Scientist: A tyrosine lies on a strand of this target, a MoaD/ThiS family protein from Nocardia, and a nanobody is modelled against it.

The target sequence is MHTVILPAALRVHADGIPKVQCPGSTLDDVISHLTRQYPGIGSRIISADNTIRRFVNIYVDDEDVRSLNGMSTPLQEGATIIILSAVAGG

The starting nanobody is EVQLVESGGGVVQPGGSLRLSCVASRIIGSIKSLAWYRQTPGNQRDWLATIIRAGVAEYADSVKGRFTVSRDNAKNTVYLQMNSLRPEDTALYYCRDELREYWGQGTLVTVSS

In silico complex, binder last:
């Protein structure tokens, strides 16, 4: 089981909760579980082609997943996953 | 158990600046996600900004461009730099460990002439 800390701006789509426990061996597994439980969250994190949206950043144990294996990033048991919803800047 | 202590609140004129501090009883590098909130009387606490252990920050639209969050792991401290303050920024300001859900006691900021 892993802890997913939701971006504060998106918590309205998860009944206001700040974090969710999700199973899985990869980030893809965790995001799939999160999307099934809170569809409004998943659509704002992942594009239809299953890529992380340009202005969303995901950190697994302090590492940006884009510097790892992206959605295929393997997870150690008890990982902390932090999702940030960056706003496009100028 | 993490204890968080806010400080740096006070009275400031509109357009002024303040820097708030959140000092943790544990090394701040071990806190994975720390956020700033504020609360006005009769309202829920509003999220303002989050900084994660990797040093990356996220901001609410209402404060983006005016507030900056930063961390100094050597001092076990997270800062909230507040610029261009308005009377609407008058509130009790809290820091929070988002993973463990621990709150500080709050520090009062009053923006008035």
């Amino acid at each position: 089981m892993h802890t997913v800390i939701l971006p504060a701006a998106l918590r309205v789509h998860a009944d206001g909760i700040p974090k969710v426990q999700c199973p899985g061996s990869t980030l893809d597994d965790v995001i799939s579980h999160l999307t099934r439980q809170y569809p409004g969250i998943g659509s704002r994190i992942i594009s239809a082609d299953n890529t992380i949206r340009r202005f969303v950043n995901i950190y697994v144990d302090d590492e940006d997943v884009r510097s790892l294996n992206g959605m295929s990033t393997p997870l150690q048991e008890g990982a902390t996953i932090i999702i940030l919803s960056a706003v496009a800047g100028g | 158990e993490v204890q968080l202590v806010e400080s740096g609140g006070g009275v400031v004129q509109p357009g002024g600046s303040l820097r708030l501090s959140c000092v943790a009883s544990r090394i701040i590098g071990s806190i994975k996600s720390l956020a700033w909130y504020r609360q006005t009387p009769g309202n829920q606490r509003d999220w303002l900004a989050t900084i994660i252990r990797a040093g990356v920050a996220e901001y609410a639209d209402s404060v983006k461009g005016r507030f900056t969050v930063s961390r100094d792991n050597a001092k076990n401290t997270v800062y909230l730099q507040m610029n261009s303050l308005r009377p609407e920024d008058t509130a009790l300001y809290y820091c929070r460990d988002e993973l463990r859900e621990y709150w500080g006691q709050g520090t009062l900021v009053t923006v008035s002439s």

Numbering runs sequentially along each chain, without an antibody scheme. How do they meet?

Colleague: All structures and binding effects here come from prediction, not laboratory measurement. That tyrosine, Y59, forms a hydrophobic patch with the target's I82 and L84, covered by the binder's CDR2. CDR3 reaches the target's T3, I5, R11, P18 and K19. Each round substitutes binder residues in the template, the best design so far, and is judged against it.

Scientist: What does R53->H do in CDR2?

Colleague: The modelled interface deteriorates. Arginine forms a salt bridge with the target's D62, while histidine, shorter and mostly neutral, only touches it. The binder's K32 also loses its hydrogen bond to target T80. We keep arginine.

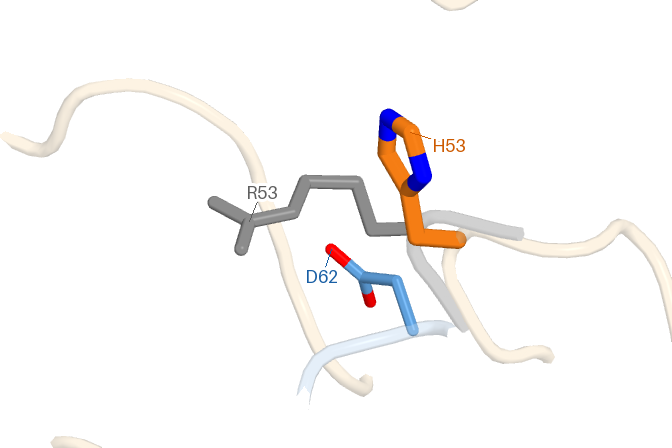
R53->H beside target D62, with the old side chain gray, the new one orange and target residues blue. Here and below, any dashes link polar atoms that lie close in one sampled model; the text follows the consensus of the predictions, so the two can differ.

Scientist: And next door, A54->I?

Colleague: The calculation favors it, and it enters the template. Alanine touches only target Y59, whereas isoleucine also reaches D62, probably filling space that a methyl group leaves empty.

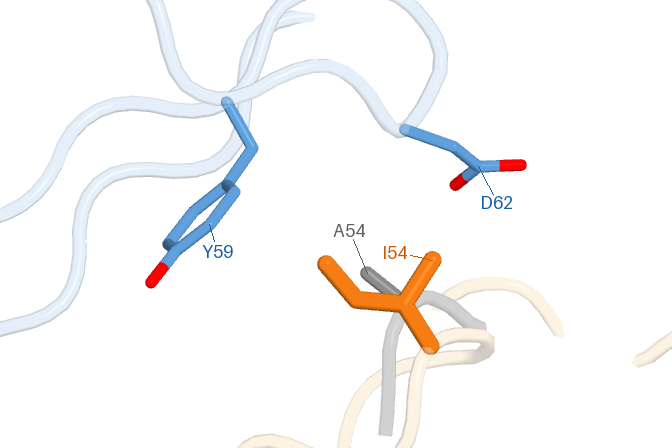
A54->I with target Y59 and D62.

Scientist: What about R53->I with I54->V?

Colleague: That pair is strongly disfavored. Valine retains the contacts with target Y59 and D62, but I53 cannot form a salt bridge. The binder's K32 pairs with D62 instead and packs less against target T80. The lost arginine is a plausible cause, though the substitutions aren't separated.

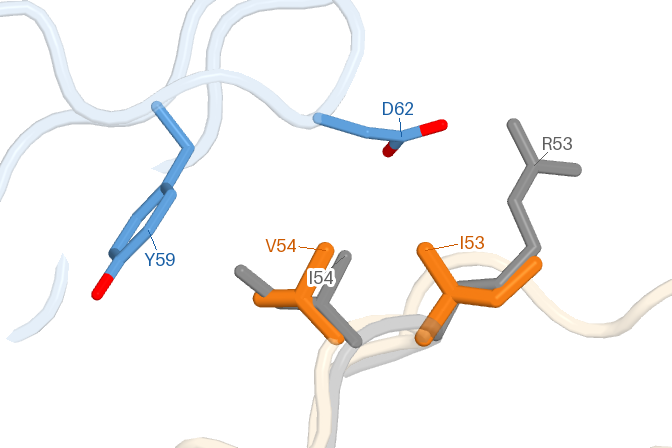
R53->I and I54->V with target Y59 and D62.

Scientist: Further along CDR2, E58->M?

Colleague: The prediction is about level, so glutamate stays. Both lie against target L84 and S85, but methionine trades a hydrogen bond to the S85 backbone for contact with A86. Target L84 also gains the binder's T50 as a partner and loses V56. These changes may cancel.

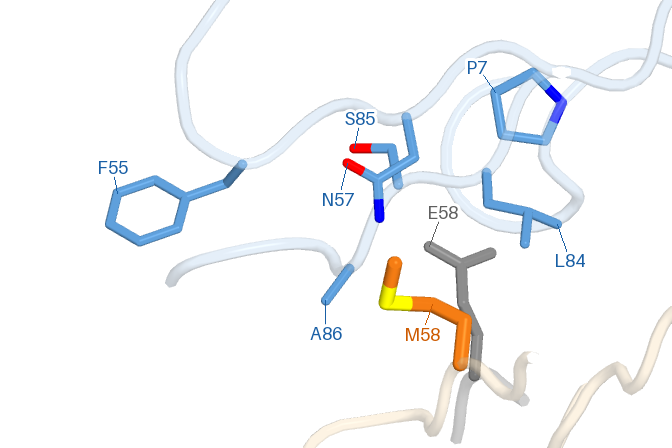
E58->M near target L84, S85 and A86.

Scientist: In CDR1, how do K32->R and S33->D fare together?

Colleague: The modelled interface deteriorates sharply, with no reliable placement of the binder. K32 normally hydrogen-bonds to target T80, and S33 grazes target I5 and I82. A carboxylate may be unwelcome beside those hydrophobic residues, but either substitution could be responsible.

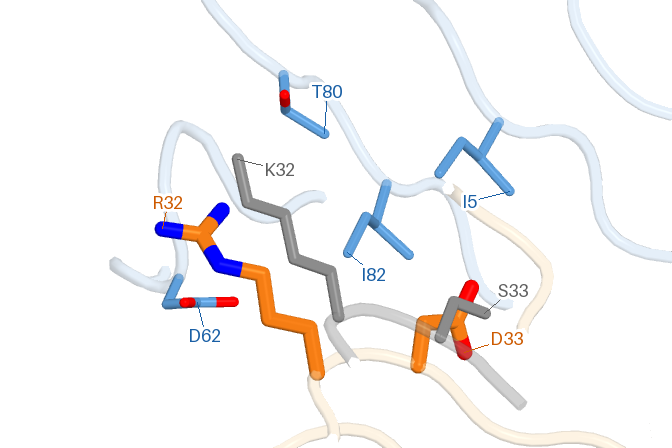
K32->R and S33->D near target I5, D62, T80 and I82.

Scientist: Suppose we combine I52->R in CDR2 with L99->Q in CDR3.

Colleague: The calculation heavily disfavors that, and no convincing complex emerges. I52 sits on target Y59, I82 and L84, where a charge would probably be costly to bury. L99 covers target T3 and I5, so both substitutions replace hydrophobic contacts, and this round cannot divide the blame.

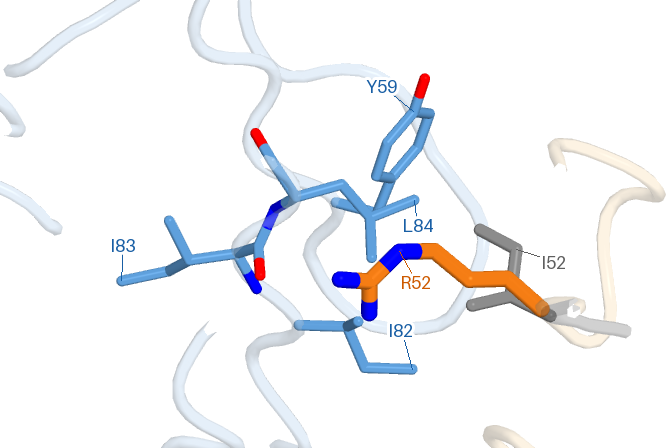
I52->R laid onto the earlier pose, near target Y59, I82 and L84.

Scientist: What happens with I54->L?

Colleague: It is disfavored in the calculation. Leucine keeps target Y59 but loses D62. Since it is an isomer of isoleucine, the position of the branch seems to matter.

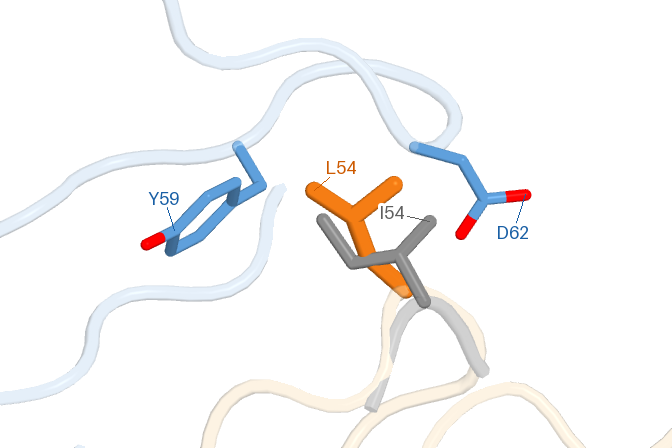
I54->L with target Y59 and D62.

Scientist: And E58->Q alongside E98->G in CDR3?

Colleague: The modelled interface deteriorates greatly, leaving the binder's position uncertain. Glycine removes E98's salt bridge to target R11 and may loosen the loop. Glutamine could in principle keep E58's hydrogen bond to the target's S85 backbone, so I suspect the glycine, without proof.

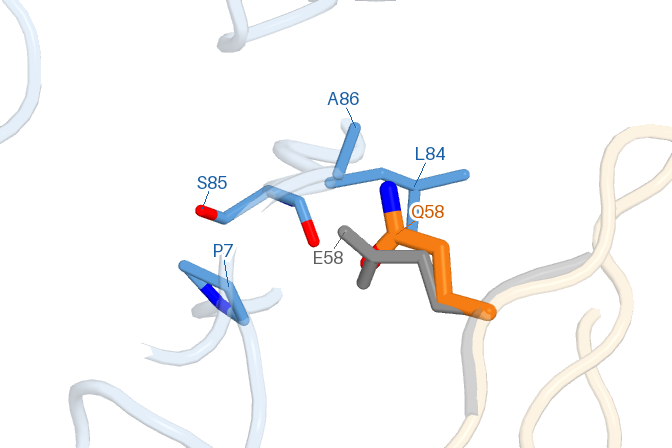
E58->Q laid onto the earlier pose, near target L84, S85 and A86.

Scientist: How about I52->W with E58->G?

Colleague: Those are strongly disfavored, and the prediction settles on no dependable arrangement. Tryptophan may be too bulky for isoleucine's place on the target's hydrophobic patch, while glycine gives up the side chain that meets target L84 and S85.

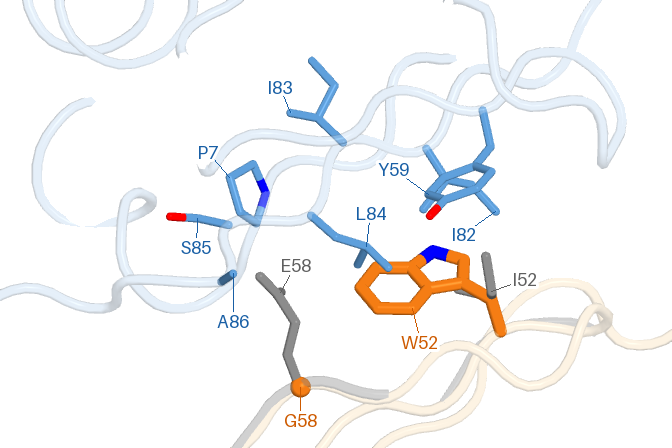
I52->W and E58->G laid onto the earlier pose, near target Y59, I82, L84 and S85.

Scientist: Take I52->F with R96->W in CDR3.

Colleague: Again the modelled interface deteriorates severely, with no trustworthy pose. R96 touches target P18 and lies near the like charge of target R11. Tryptophan would remove that repulsion, but rigid rings here or at binder position 52 may not fit.

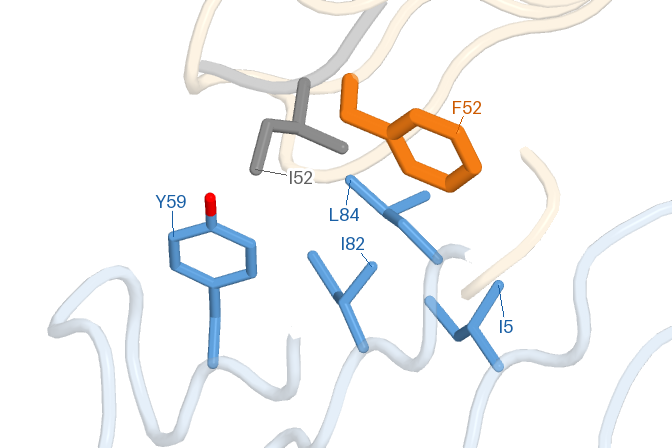
I52->F near target I5, Y59, I82 and L84.

Scientist: What does R100->D do, also in CDR3?

Colleague: The calculation disfavors it. Neither residue makes a lasting contact with the target, so the contacts don't explain this one.

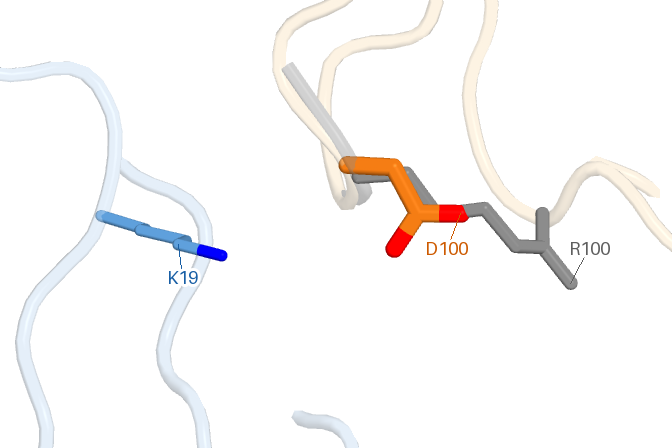
R100->D with target K19.

Scientist: And V56->F in CDR2 together with R96->E?

Colleague: The pair is disfavored by a wide margin and cannot be positioned with confidence. Glutamate might seem a good partner for target R11, but it adds an acid close to the binder's E98. Phenylalanine might crowd target Y59 and L84, which valine touches. Either could be the cause.

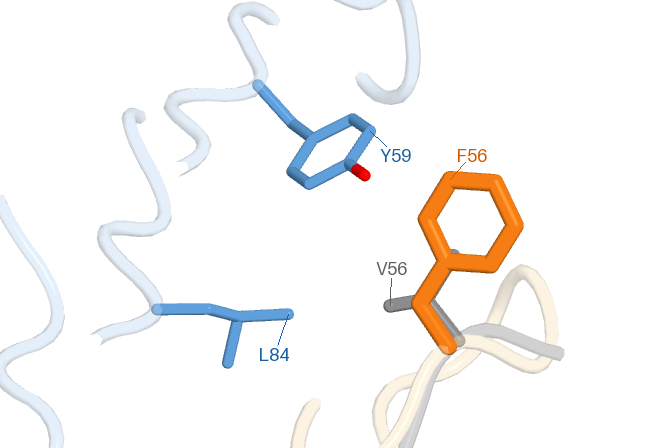
V56->F with target Y59 and L84.

Scientist: What if I52->F comes with E101->G in CDR3?

Colleague: The modelled interface deteriorates drastically, and the docking becomes uncertain. Glycine forfeits E101's contact with target P18 and its salt bridge to target K19. Phenylalanine again replaces isoleucine on the hydrophobic patch, but never appears alone, so its share is unknown.

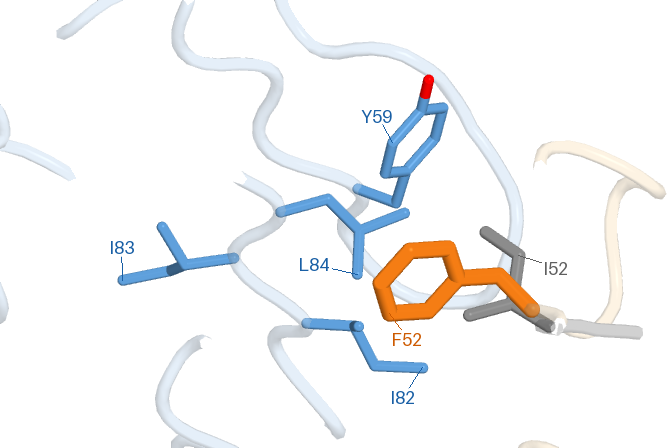
I52->F laid onto the earlier pose, near target Y59, I82 and L84.

Scientist: How does I54->M compare?

Colleague: It is disfavored. Methionine still reaches target Y59 and D62, but the binder's R53 no longer packs against D62. A longer, flexible chain may disturb its neighbor where isoleucine doesn't.

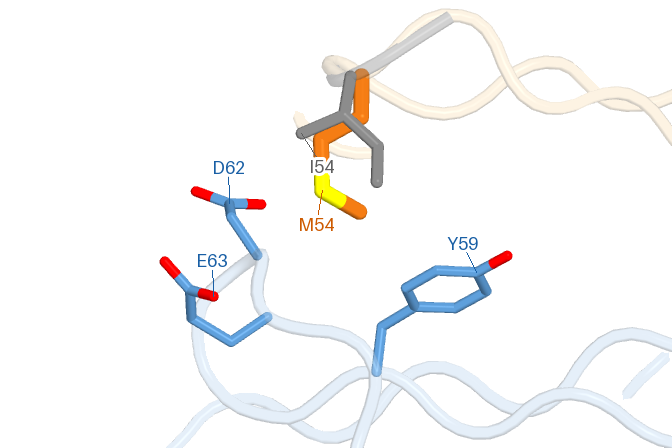
I54->M with target Y59, D62 and E63.

Scientist: And L99->Q by itself?

Colleague: The calculation is essentially indifferent, and leucine stays. Glutamine loses target T3 but keeps I5 and the backbone hydrogen bond to target K19. That tolerance points to I52->R as the likelier problem in their shared round.

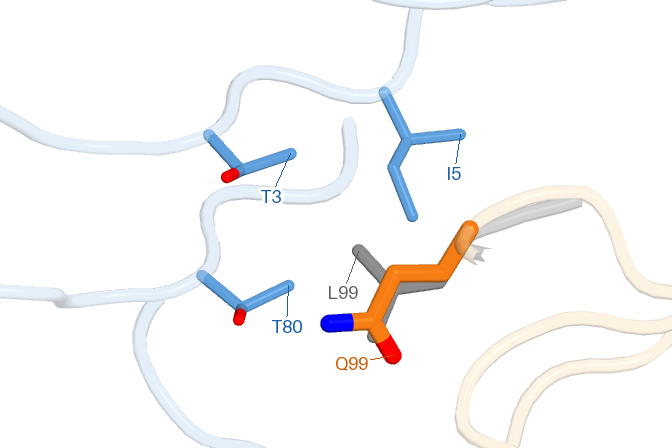
L99->Q with target T3, I5 and T80.

Scientist: What comes of S33->G?

Colleague: A steep deterioration of the modelled interface, with no credible pose. Serine only brushes target I5 and I82, so contacts hardly account for it. Perhaps glycine makes CDR1 too flexible.

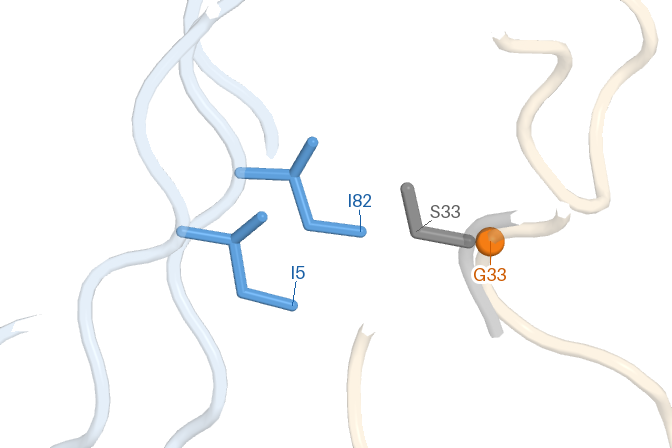
S33->G with target I5 and I82.

Scientist: And R53->L?

Colleague: The calculation strongly disfavors it. Leucine touches target D62 without the salt bridge, and the binder's K32 pairs with that aspartate instead, apparently without compensating. Every replacement tried for R53 loses its bridge, suggesting that the charge matters at this position.

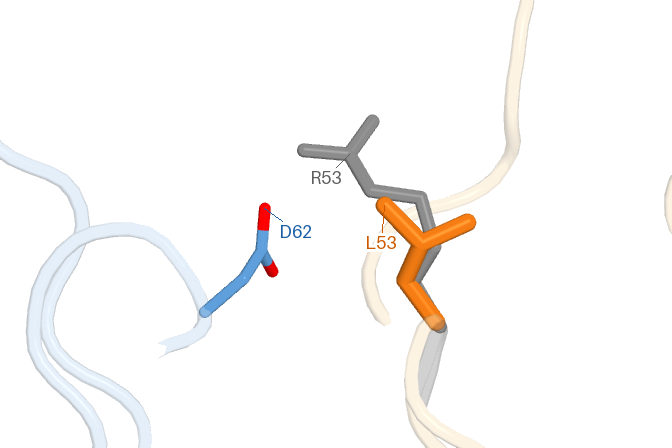
R53->L with target D62.

Scientist: What about V56->A with L99->Y?

Colleague: The modelled interface improves, and both enter the template. Alanine keeps target Y59 but releases L84. Tyrosine preserves leucine's contacts with target T3 and I5 and the backbone hydrogen bond to K19, while extending to T80. That wider coverage may explain the gain, although neither substitution is tested alone.

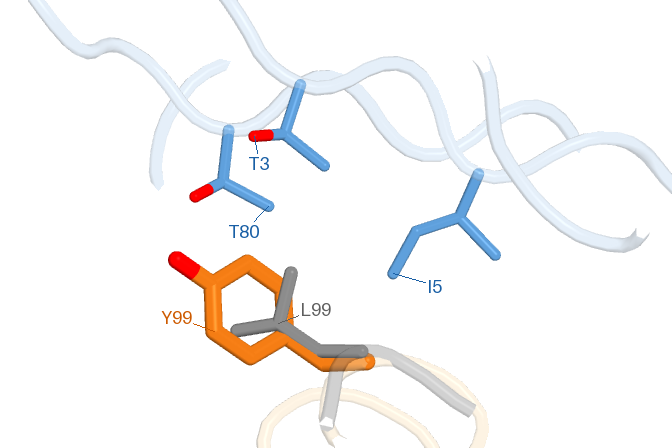
L99->Y with target T3, I5 and T80.

Scientist: Which design comes out best overall?

Colleague: The one carrying A54->I, V56->A and L99->Y. The calculation greatly favors it over the start, with moderate confidence in its interface.

Its sequence is EVQLVESGGGVVQPGGSLRLSCVASRIIGSIKSLAWYRQTPGNQRDWLATIIRIGAAEYADSVKGRFTVSRDNAKNTVYLQMNSLRPEDTALYYCRDEYREYWGQGTLVTVSS

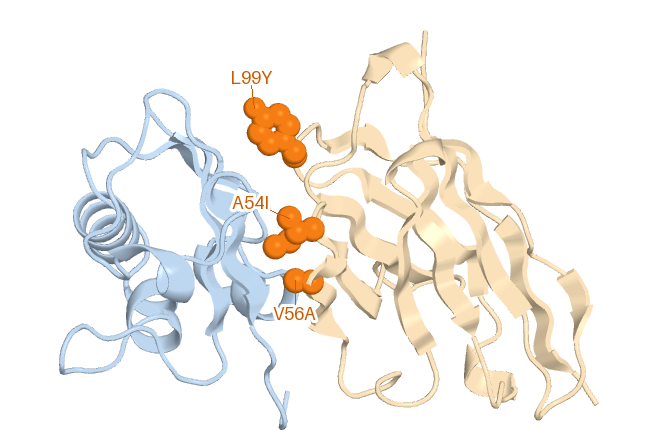
The final complex, with the target pale blue, the binder pale orange and side chains that differ from the start as orange spheres.

Scientist: So what does this target want from a binder?

Colleague: The predictions favor aliphatic cover for its Y59, I82 and L84 patch, with isoleucine at binder positions 52 and 54, and room for alanine at 56. They favor arginine at 53 facing target D62, and serine over glycine at 33. Binder position 99 accepts several side chains, with tyrosine spanning target T3, I5 and T80 in the best design, and 58 tolerates methionine as well as glutamate.

Around that core, the binder's E98 and E101 pair with target R11 and K19, and K32 hydrogen-bonds to target T80. In the framework, Y37 hydrogen-bonds to target R11 and W47 rests on target A8.

The predictions argue against a neutral residue at binder position 53, leucine or methionine at 54, and aspartate at 100. Bulky or charged residues at 52 and glycine at 98 or 101 also look risky, though that evidence comes only from paired substitutions.